# Recognition of an ATP synthase delta/epsilon domain by a nanobody

Target sequence: MLNLNIFGFENNFSFNNILKIYVMSFYGELCIYPNHSPLLVYVKSGIVLYDNKKQFFISKSLLEIKKNIVTVFTDIIKYDFNINIFSIKFFCK

Starting nanobody: QVQLVESGGALVQPGGSLRLSCAASGFTFSSYMLRWYRQAPGKEREWVAGMIVALERTSYEDSVKGRFTISRDDARNTVYLQMNSLKPEDTAVYYCNVLASFQYWGQGTQVTVSS

Co-folded model of the target and the binder:
Amino acid sequence: MLNLNIFGFENNFSFNNILKIYVMSFYGELCIYPNHSPLLVYVKSGIVLYDNKKQFFISKSLLEIKKNIVTVFTDIIKYDFNINIFSIKFFCK
Amino acid sequence: QVQLVESGGALVQPGGSLRLSCAASGFTFSSYMLRWYRQAPGKEREWVAGMIVALERTSYEDSVKGRFTISRDDARNTVYLQMNSLKPEDTAVYYCNVLASFQYWGQGTQVTVSS
Repeated sequence: MLNLNIFGFENNFSFNNILKIYVMSFYGELCIYPNHSPLLVYVKSGIVLYDNKKQFFISKSLLEIKKNIVTVFTDIIKYDFNINIFSIKFFCK
Repeated sequence: QVQLVESGGALVQPGGSLRLSCAASGFTFSSYMLRWYRQAPGKEREWVAGMIVALERTSYEDSVKGRFTISRDDARNTVYLQMNSLKPEDTAVYYCNVLASFQYWGQGTQVTVSS
């Protein structure tokens, strides 16, 4: 199971027991499952989707993966909104 | 052990300037995020300024934009808050916050702006 931490300037959010996480990295779409190798990557402004149902909009960010902990460093611009996820498709199968 | 120690808080007149320092010991800054918070008497702690180091991105709370500047000196392992054009409403205890492997807080430094 993954833990997700989203650190903004004003606010921090933490979620436990996550099965999978989707982000748009500079290298393309990134799907994160448990036991992902360590990674440090820039993320484009866009959506973070976890467990195919909950979403945050984040600005340009830094994302770290270490020992099933996914940490995002960003300004959080918007959450509690609906982006049409059909255009994202189910990349995280 | 990682420690953060703020310094530079003082009593100043309105319109004055101060530079706060936050010295880290116990690790070298490979820090991802640096933040300053403040807490006025009887109020909640509020965010003031922040920096995402790898993105060279800074941001400020609206009431301090143009007056306050966050910066760092990696050689001294120190974060700064330059505060200019100080106002009585800036009176607070100022706290340094560093995100590296863990989140770390300093104990605070008092800034008082009054005639």

The target was the ATP synthase F1 delta/epsilon subunit N-terminal domain-containing protein of Candidatus Purcelliella pentastirinorum. Its site consisted of strands bearing Phe7, Tyr42, Leu62 and Phe73, together with the loop residue Phe9, and was bordered by Glu10, Lys60, Glu64 and Asp75. All three nanobody CDRs and two framework residues contacted this surface.

Every structure and change in binding described here was computed, and none was checked by experiment. Both chains are numbered sequentially, not by an antibody scheme, and mutations always refer to the nanobody. Each design was compared with the baseline, the best sequence up to that point.

Design 1. R57Y replaced a CDR2 arginine that formed a salt bridge with target Asp75. The mutation was predicted to strengthen binding and entered the baseline. Tyr57 hydrogen-bonded to Asp75 and packed against both it and target Phe9, while nanobody Ser59 gained its own hydrogen bond to Asp75. A few contacts elsewhere lapsed, but tyrosine probably suited a spot where an aromatic ring adjoins a carboxylate.

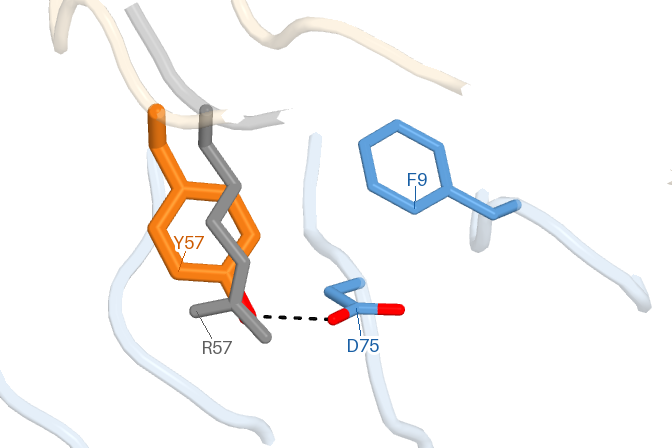
R57Y beside target Phe9 and Asp75, with the old side chain gray, the new one orange and target residues blue. Dashes in these pictures mark polar contacts in a single prediction; the text goes by what most predictions agree on, which may be fewer bonds.

Design 2. Y32I removed a CDR1 tyrosine that lay against target Leu62 and Phe73 and hydrogen-bonded to Glu64. Predicted binding weakened, and the baseline stood. Ile32 kept only the Phe73 contact, suggesting that the tyrosine's reach and hydroxyl were useful in this background.

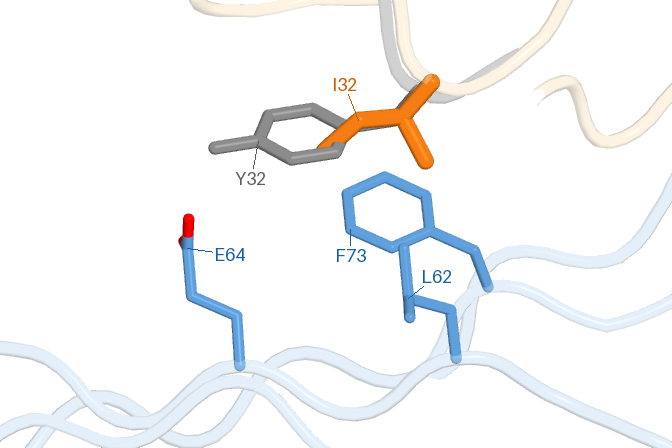
Y32I with target Leu62, Glu64 and Phe73.

Design 3. Y32F+M33L+L55E+Y57E altered both tyrosines, along with Met33, which touched target Phe7, Phe9 and Phe73, and Leu55, which touched target Tyr42, Lys60 and Ser61. The set was predicted to weaken binding greatly and was dropped. No reliable binding mode emerged. A glutamate at position 57 could have repelled target Asp75, although no single mutation could be blamed.

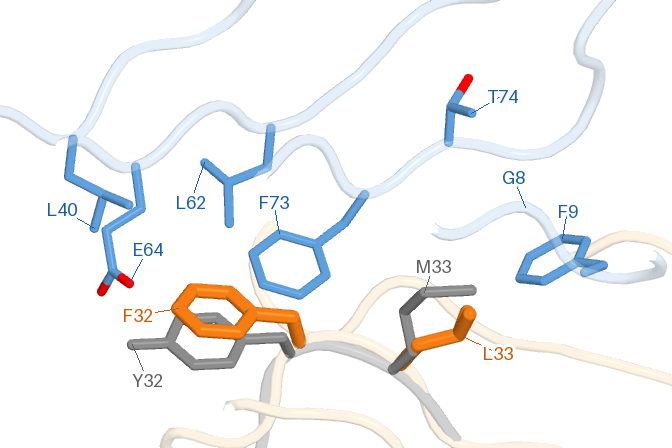
Y32F and M33L, overlaid on the baseline pose, near target Phe9, Leu62, Glu64 and Phe73.

Design 4. A54L enlarged a CDR2 alanine that touched target Leu62 and hydrogen-bonded through its backbone to target Tyr42. Predicted binding was essentially unchanged, so alanine stayed. Leu54 made the same two contacts, and nanobody Ile52 added one with target Phe73. There was apparently room for leucine but little to gain from it.

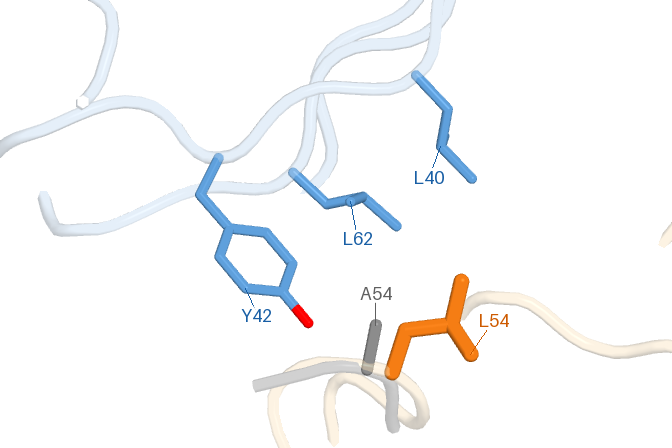
A54L with target Leu40, Tyr42 and Leu62.

Design 5. I52L+L55M+S59T+L99H changed Leu55 and three other contact residues: Ile52 packed on target Phe9 and Thr74, Ser59 met Phe9 and Asp75, and Leu99 in CDR3 lay on Phe7 and Phe73. The combination was predicted to weaken binding and was set aside. Packing largely survived, but Thr59 made no hydrogen bond to Asp75, and nanobody Tyr37 lost its bond to the Phe9 backbone. These polar losses may have contributed.

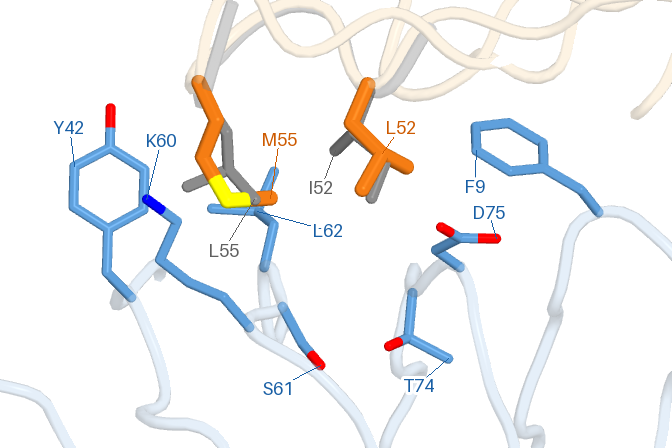
I52L and L55M near target Phe9, Tyr42, Lys60 and Thr74.

Design 6. I52T placed a smaller, polar residue where isoleucine had packed against target Phe9 and Thr74. This one mutation was predicted to weaken binding sharply, and Ile52 was retained. The nanobody could no longer be placed with confidence. Threonine keeps isoleucine's branching, so the position probably depended on nonpolar bulk.

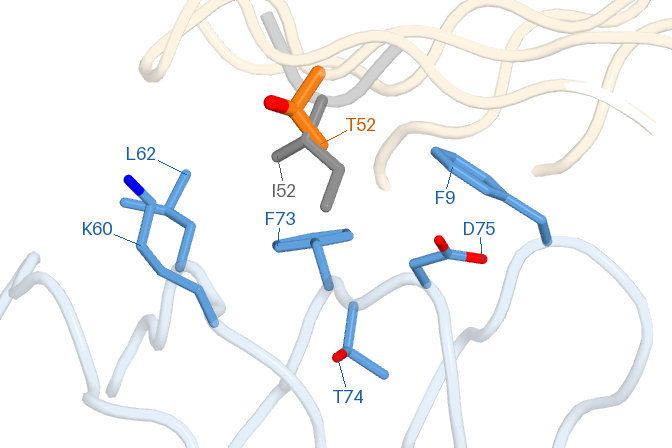
I52T, overlaid on the baseline pose, among target Phe9, Phe73 and Thr74.

Design 7. M33I+Y57R replaced the methionine touching three target phenylalanines and the tyrosine touching target Phe9 and Asp75. The pair was predicted to weaken binding greatly and was discarded. Ile33 contacted target Phe7, Gly8 and Phe73, while Arg57 restored the Asp75 salt bridge, but neither reached Phe9. Nanobody Tyr32 also lost its contacts. New hydrogen bonds from nanobody Arg35 and Trp47 apparently could not make up for these losses.

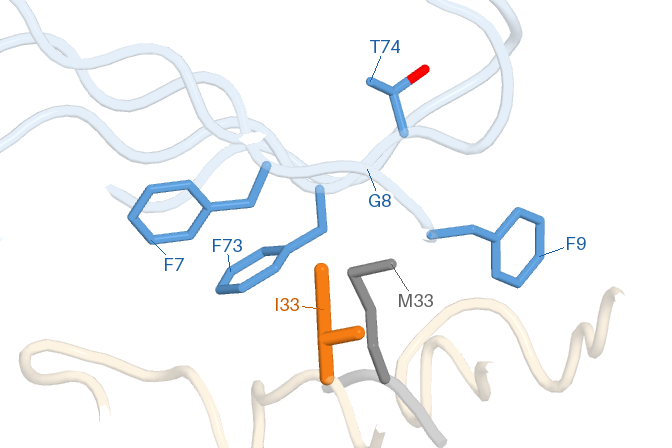
M33I with target Phe7, Gly8, Phe9 and Phe73.

Design 8. F29N+A54L+Y57R+F102G changed Ala54, beside target Tyr42 and Leu62, Tyr57, beside Phe9 and Asp75, and two phenylalanines with no consistent target contact. Binding was predicted to weaken, leaving the baseline intact. Arg57 packed on Phe9 and paired with Asp75, but nanobody Ser59 lost its hydrogen bond there, and Asn29 only grazed target Lys66. Since A54L alone had been neutral, reversing design 1 was a plausible cause, though the phenylalanine mutations may also have mattered.

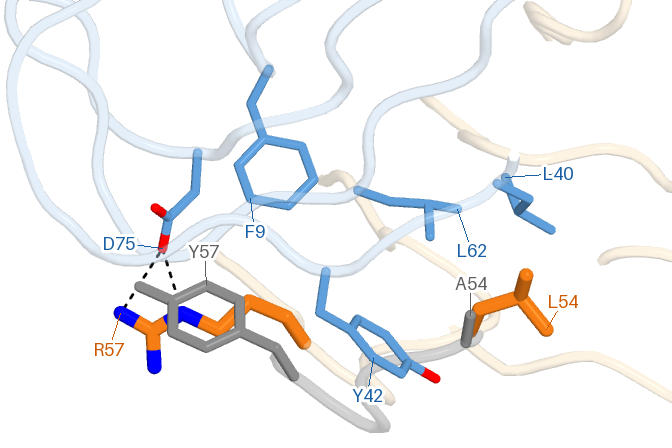
Y57R and A54L near target Phe9, Tyr42, Leu62 and Asp75.

Design 9. S59L replaced the serine that touched target Phe9 and hydrogen-bonded to Asp75. A large weakening of binding was predicted, and serine remained. The model gave no dependable complex. Leucine may have crowded the Asp75 carboxylate without offering it a polar partner.

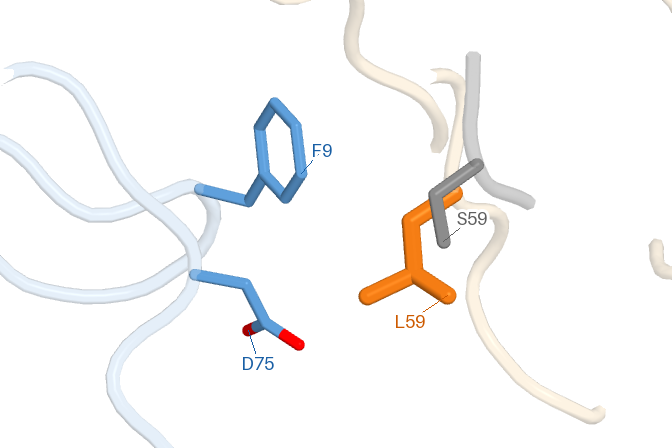
S59L with target Phe9 and Asp75.

Design 10. S31T+Y32I changed a serine lacking any stable target contact and the tyrosine that met target Leu62, Glu64 and Phe73. The mutations were predicted to weaken binding and were not kept. Thr31 found no partner, Ile32 held only Phe73, and nanobody Ala54 lost touch with Leu62. As in design 2, losing the tyrosine's contacts was the likely cost.

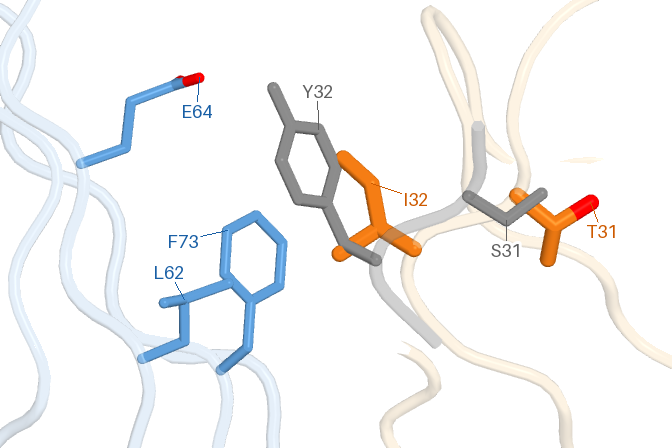
Y32I and S31T near target Leu62, Glu64 and Phe73.

Design 11. Y32R+L55R put arginines in place of Tyr32, next to target Leu62, Glu64 and Phe73, and Leu55, next to Tyr42, Lys60 and Ser61. Weaker binding was predicted, so neither was adopted. Arg32 formed a salt bridge with Glu64 and packed on target Leu40 and Phe73. Arg55 hydrogen-bonded to the backbone of target Val43 and Ser61 but brought its charge close to Lys60, and that repulsion may have outweighed the new bonds.

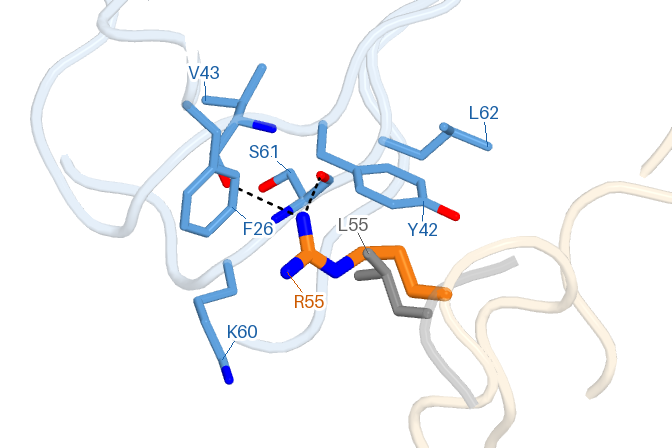
L55R with target Tyr42, Val43, Lys60 and Ser61.

Design 12. Y32I+A54L+S59R+F102S combined two earlier mutations, both beside target Leu62, with changes to Ser59, which met target Phe9 and Asp75, and the noncontacting Phe102. Together they were predicted to strengthen binding, and all four joined the baseline. Arg59 packed on Phe9 and formed salt bridges with target Glu10 and Asp75, while nanobody Arg35 regained a hydrogen bond to target Asn12. Y32I alone had been unfavorable, A54L had been neutral and Ser102 made no lasting contact. Arg59 was therefore the likeliest contributor, although it was never tested alone.

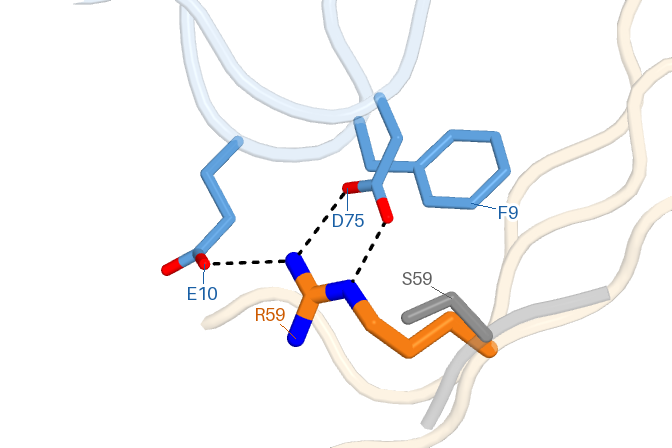
S59R with target Phe9, Glu10 and Asp75.

Design 13. I52T+L54M altered the isoleucine on target Phe9 and Thr74 and the leucine beside Tyr42 and Leu62. Predicted binding became much weaker, and the baseline was kept. No convincing placement was found. I52T had done the same alone, so the effect of Met54 could not be judged.

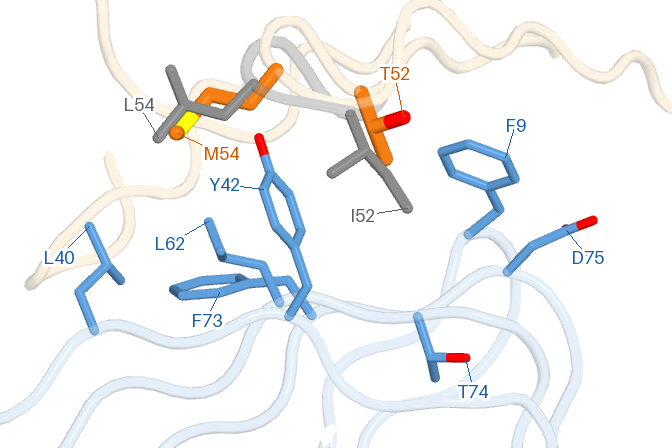
I52T and L54M, overlaid on the baseline pose, near target Phe9, Tyr42, Leu62 and Thr74.

Design 14. R35Q+L54I changed Leu54 and the CDR1 arginine that packed on target Phe9 and hydrogen-bonded to Asn12 and the Gly8 backbone. This pair was predicted to weaken binding severely and was not carried forward. Gln35 kept only the Phe9 contact, perhaps being too short for the polar partners. Ile54 packed on target Tyr42 and Leu62 but lacked the backbone hydrogen bond. Losses at either position could have been responsible.

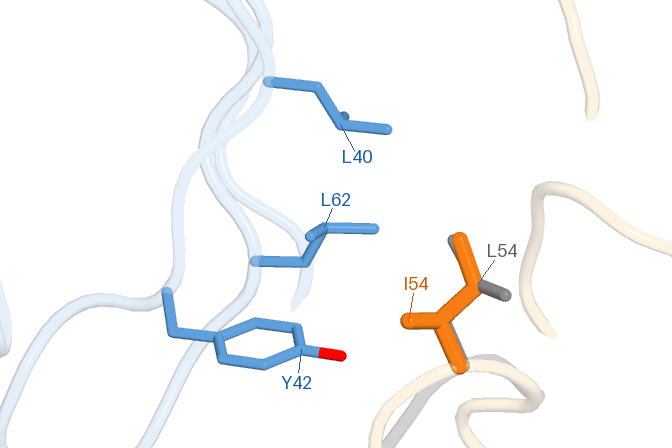
L54I with target Leu40, Tyr42 and Leu62.

Design 15. I52Y+L55V+R59E+L99I replaced three aliphatic residues, which between them touched target Phe7, Phe9, Tyr42 and Phe73, and the arginine paired with target Glu10 and Asp75. The prediction was for far weaker binding, and the baseline held. The complex could not be modelled reliably. Glu59 would have faced two like charges and Tyr52 may have been too bulky, but their effects were not separated.

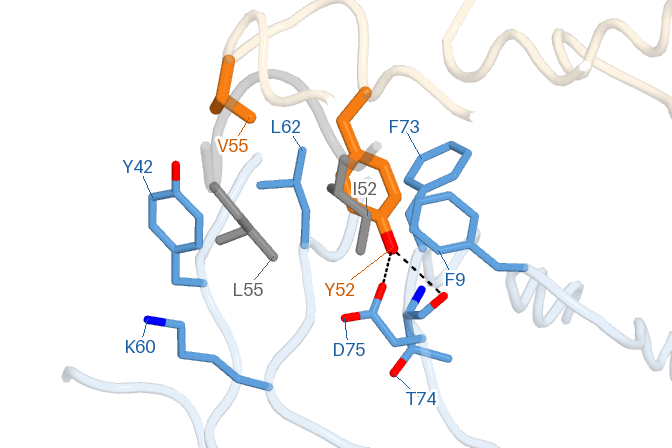
I52Y and L55V, overlaid on the baseline pose, near target Phe9, Tyr42, Lys60 and Thr74.

Design 16. F29S+L99A shrank a phenylalanine with no regular target contact and the leucine lying on target Phe7 and Phe73. The pair was predicted to strengthen binding and became the baseline. Ala99 kept only Phe7, and Ser29 just brushed target Glu64. Elsewhere, nanobody Ser31 hydrogen-bonded to Glu64, the Ser101 backbone bonded to target Asn5, and Ile52 reached Phe73, while Ile32 left Phe73 and Leu55 left Lys60. Smaller side chains may have let the loops settle differently, though neither mutation could be credited alone.

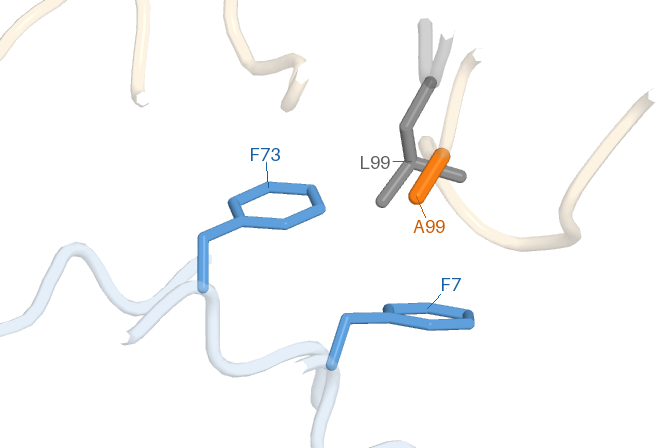
L99A with target Phe7 and Phe73.

Design 16 was the best overall, with a confidently modelled interface and much stronger predicted binding than the starting nanobody. It carried F29S+Y32I+A54L+R57Y+S59R+L99A+F102S.

Final nanobody: QVQLVESGGALVQPGGSLRLSCAASGFTSSSIMLRWYRQAPGKEREWVAGMIVLLEYTRYEDSVKGRFTISRDDARNTVYLQMNSLKPEDTAVYYCNVAASSQYWGQGTQVTVSS

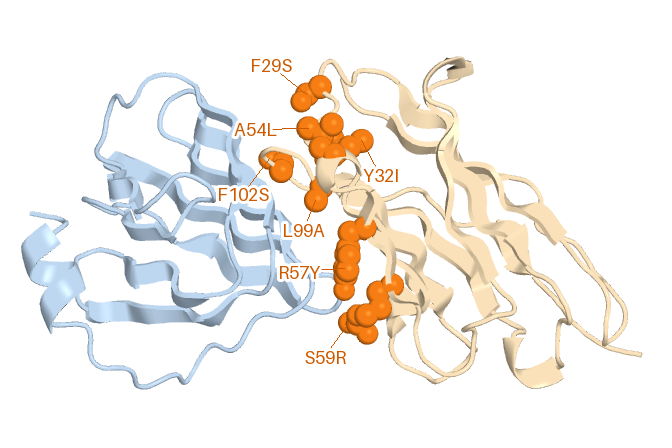
The final complex, with the target pale blue, the nanobody pale orange and side chains that differ from the start as orange spheres.

For this target, the predictions favored nonpolar cover for Phe7, Phe9 and Phe73, supplied chiefly by nanobody Met33 and Ile52, with Trp47 also against Phe9. At the target's acidic Glu10 and Asp75, they favored nanobody side chains that both pack and donate hydrogen bonds: tyrosine at 57 and, probably, arginine at 59. The best design also retained hydrogen bonds from nanobody Arg35 to target Gly8 and Asn12, from Tyr37 to the Phe9 backbone, and from the backbone at 54 to Tyr42. Position 54 accepted alanine or leucine, leucine remained at 55, and small residues at 29 and 99 were favored as a pair.

The clearest mutations to avoid were threonine at 52 and leucine at 59, while isoleucine at 32 was unfavorable on its own. Evidence from combined mutations also argued, less firmly, against acidic residues facing target Asp75, a positive charge beside target Lys60, and shortening nanobody Arg35.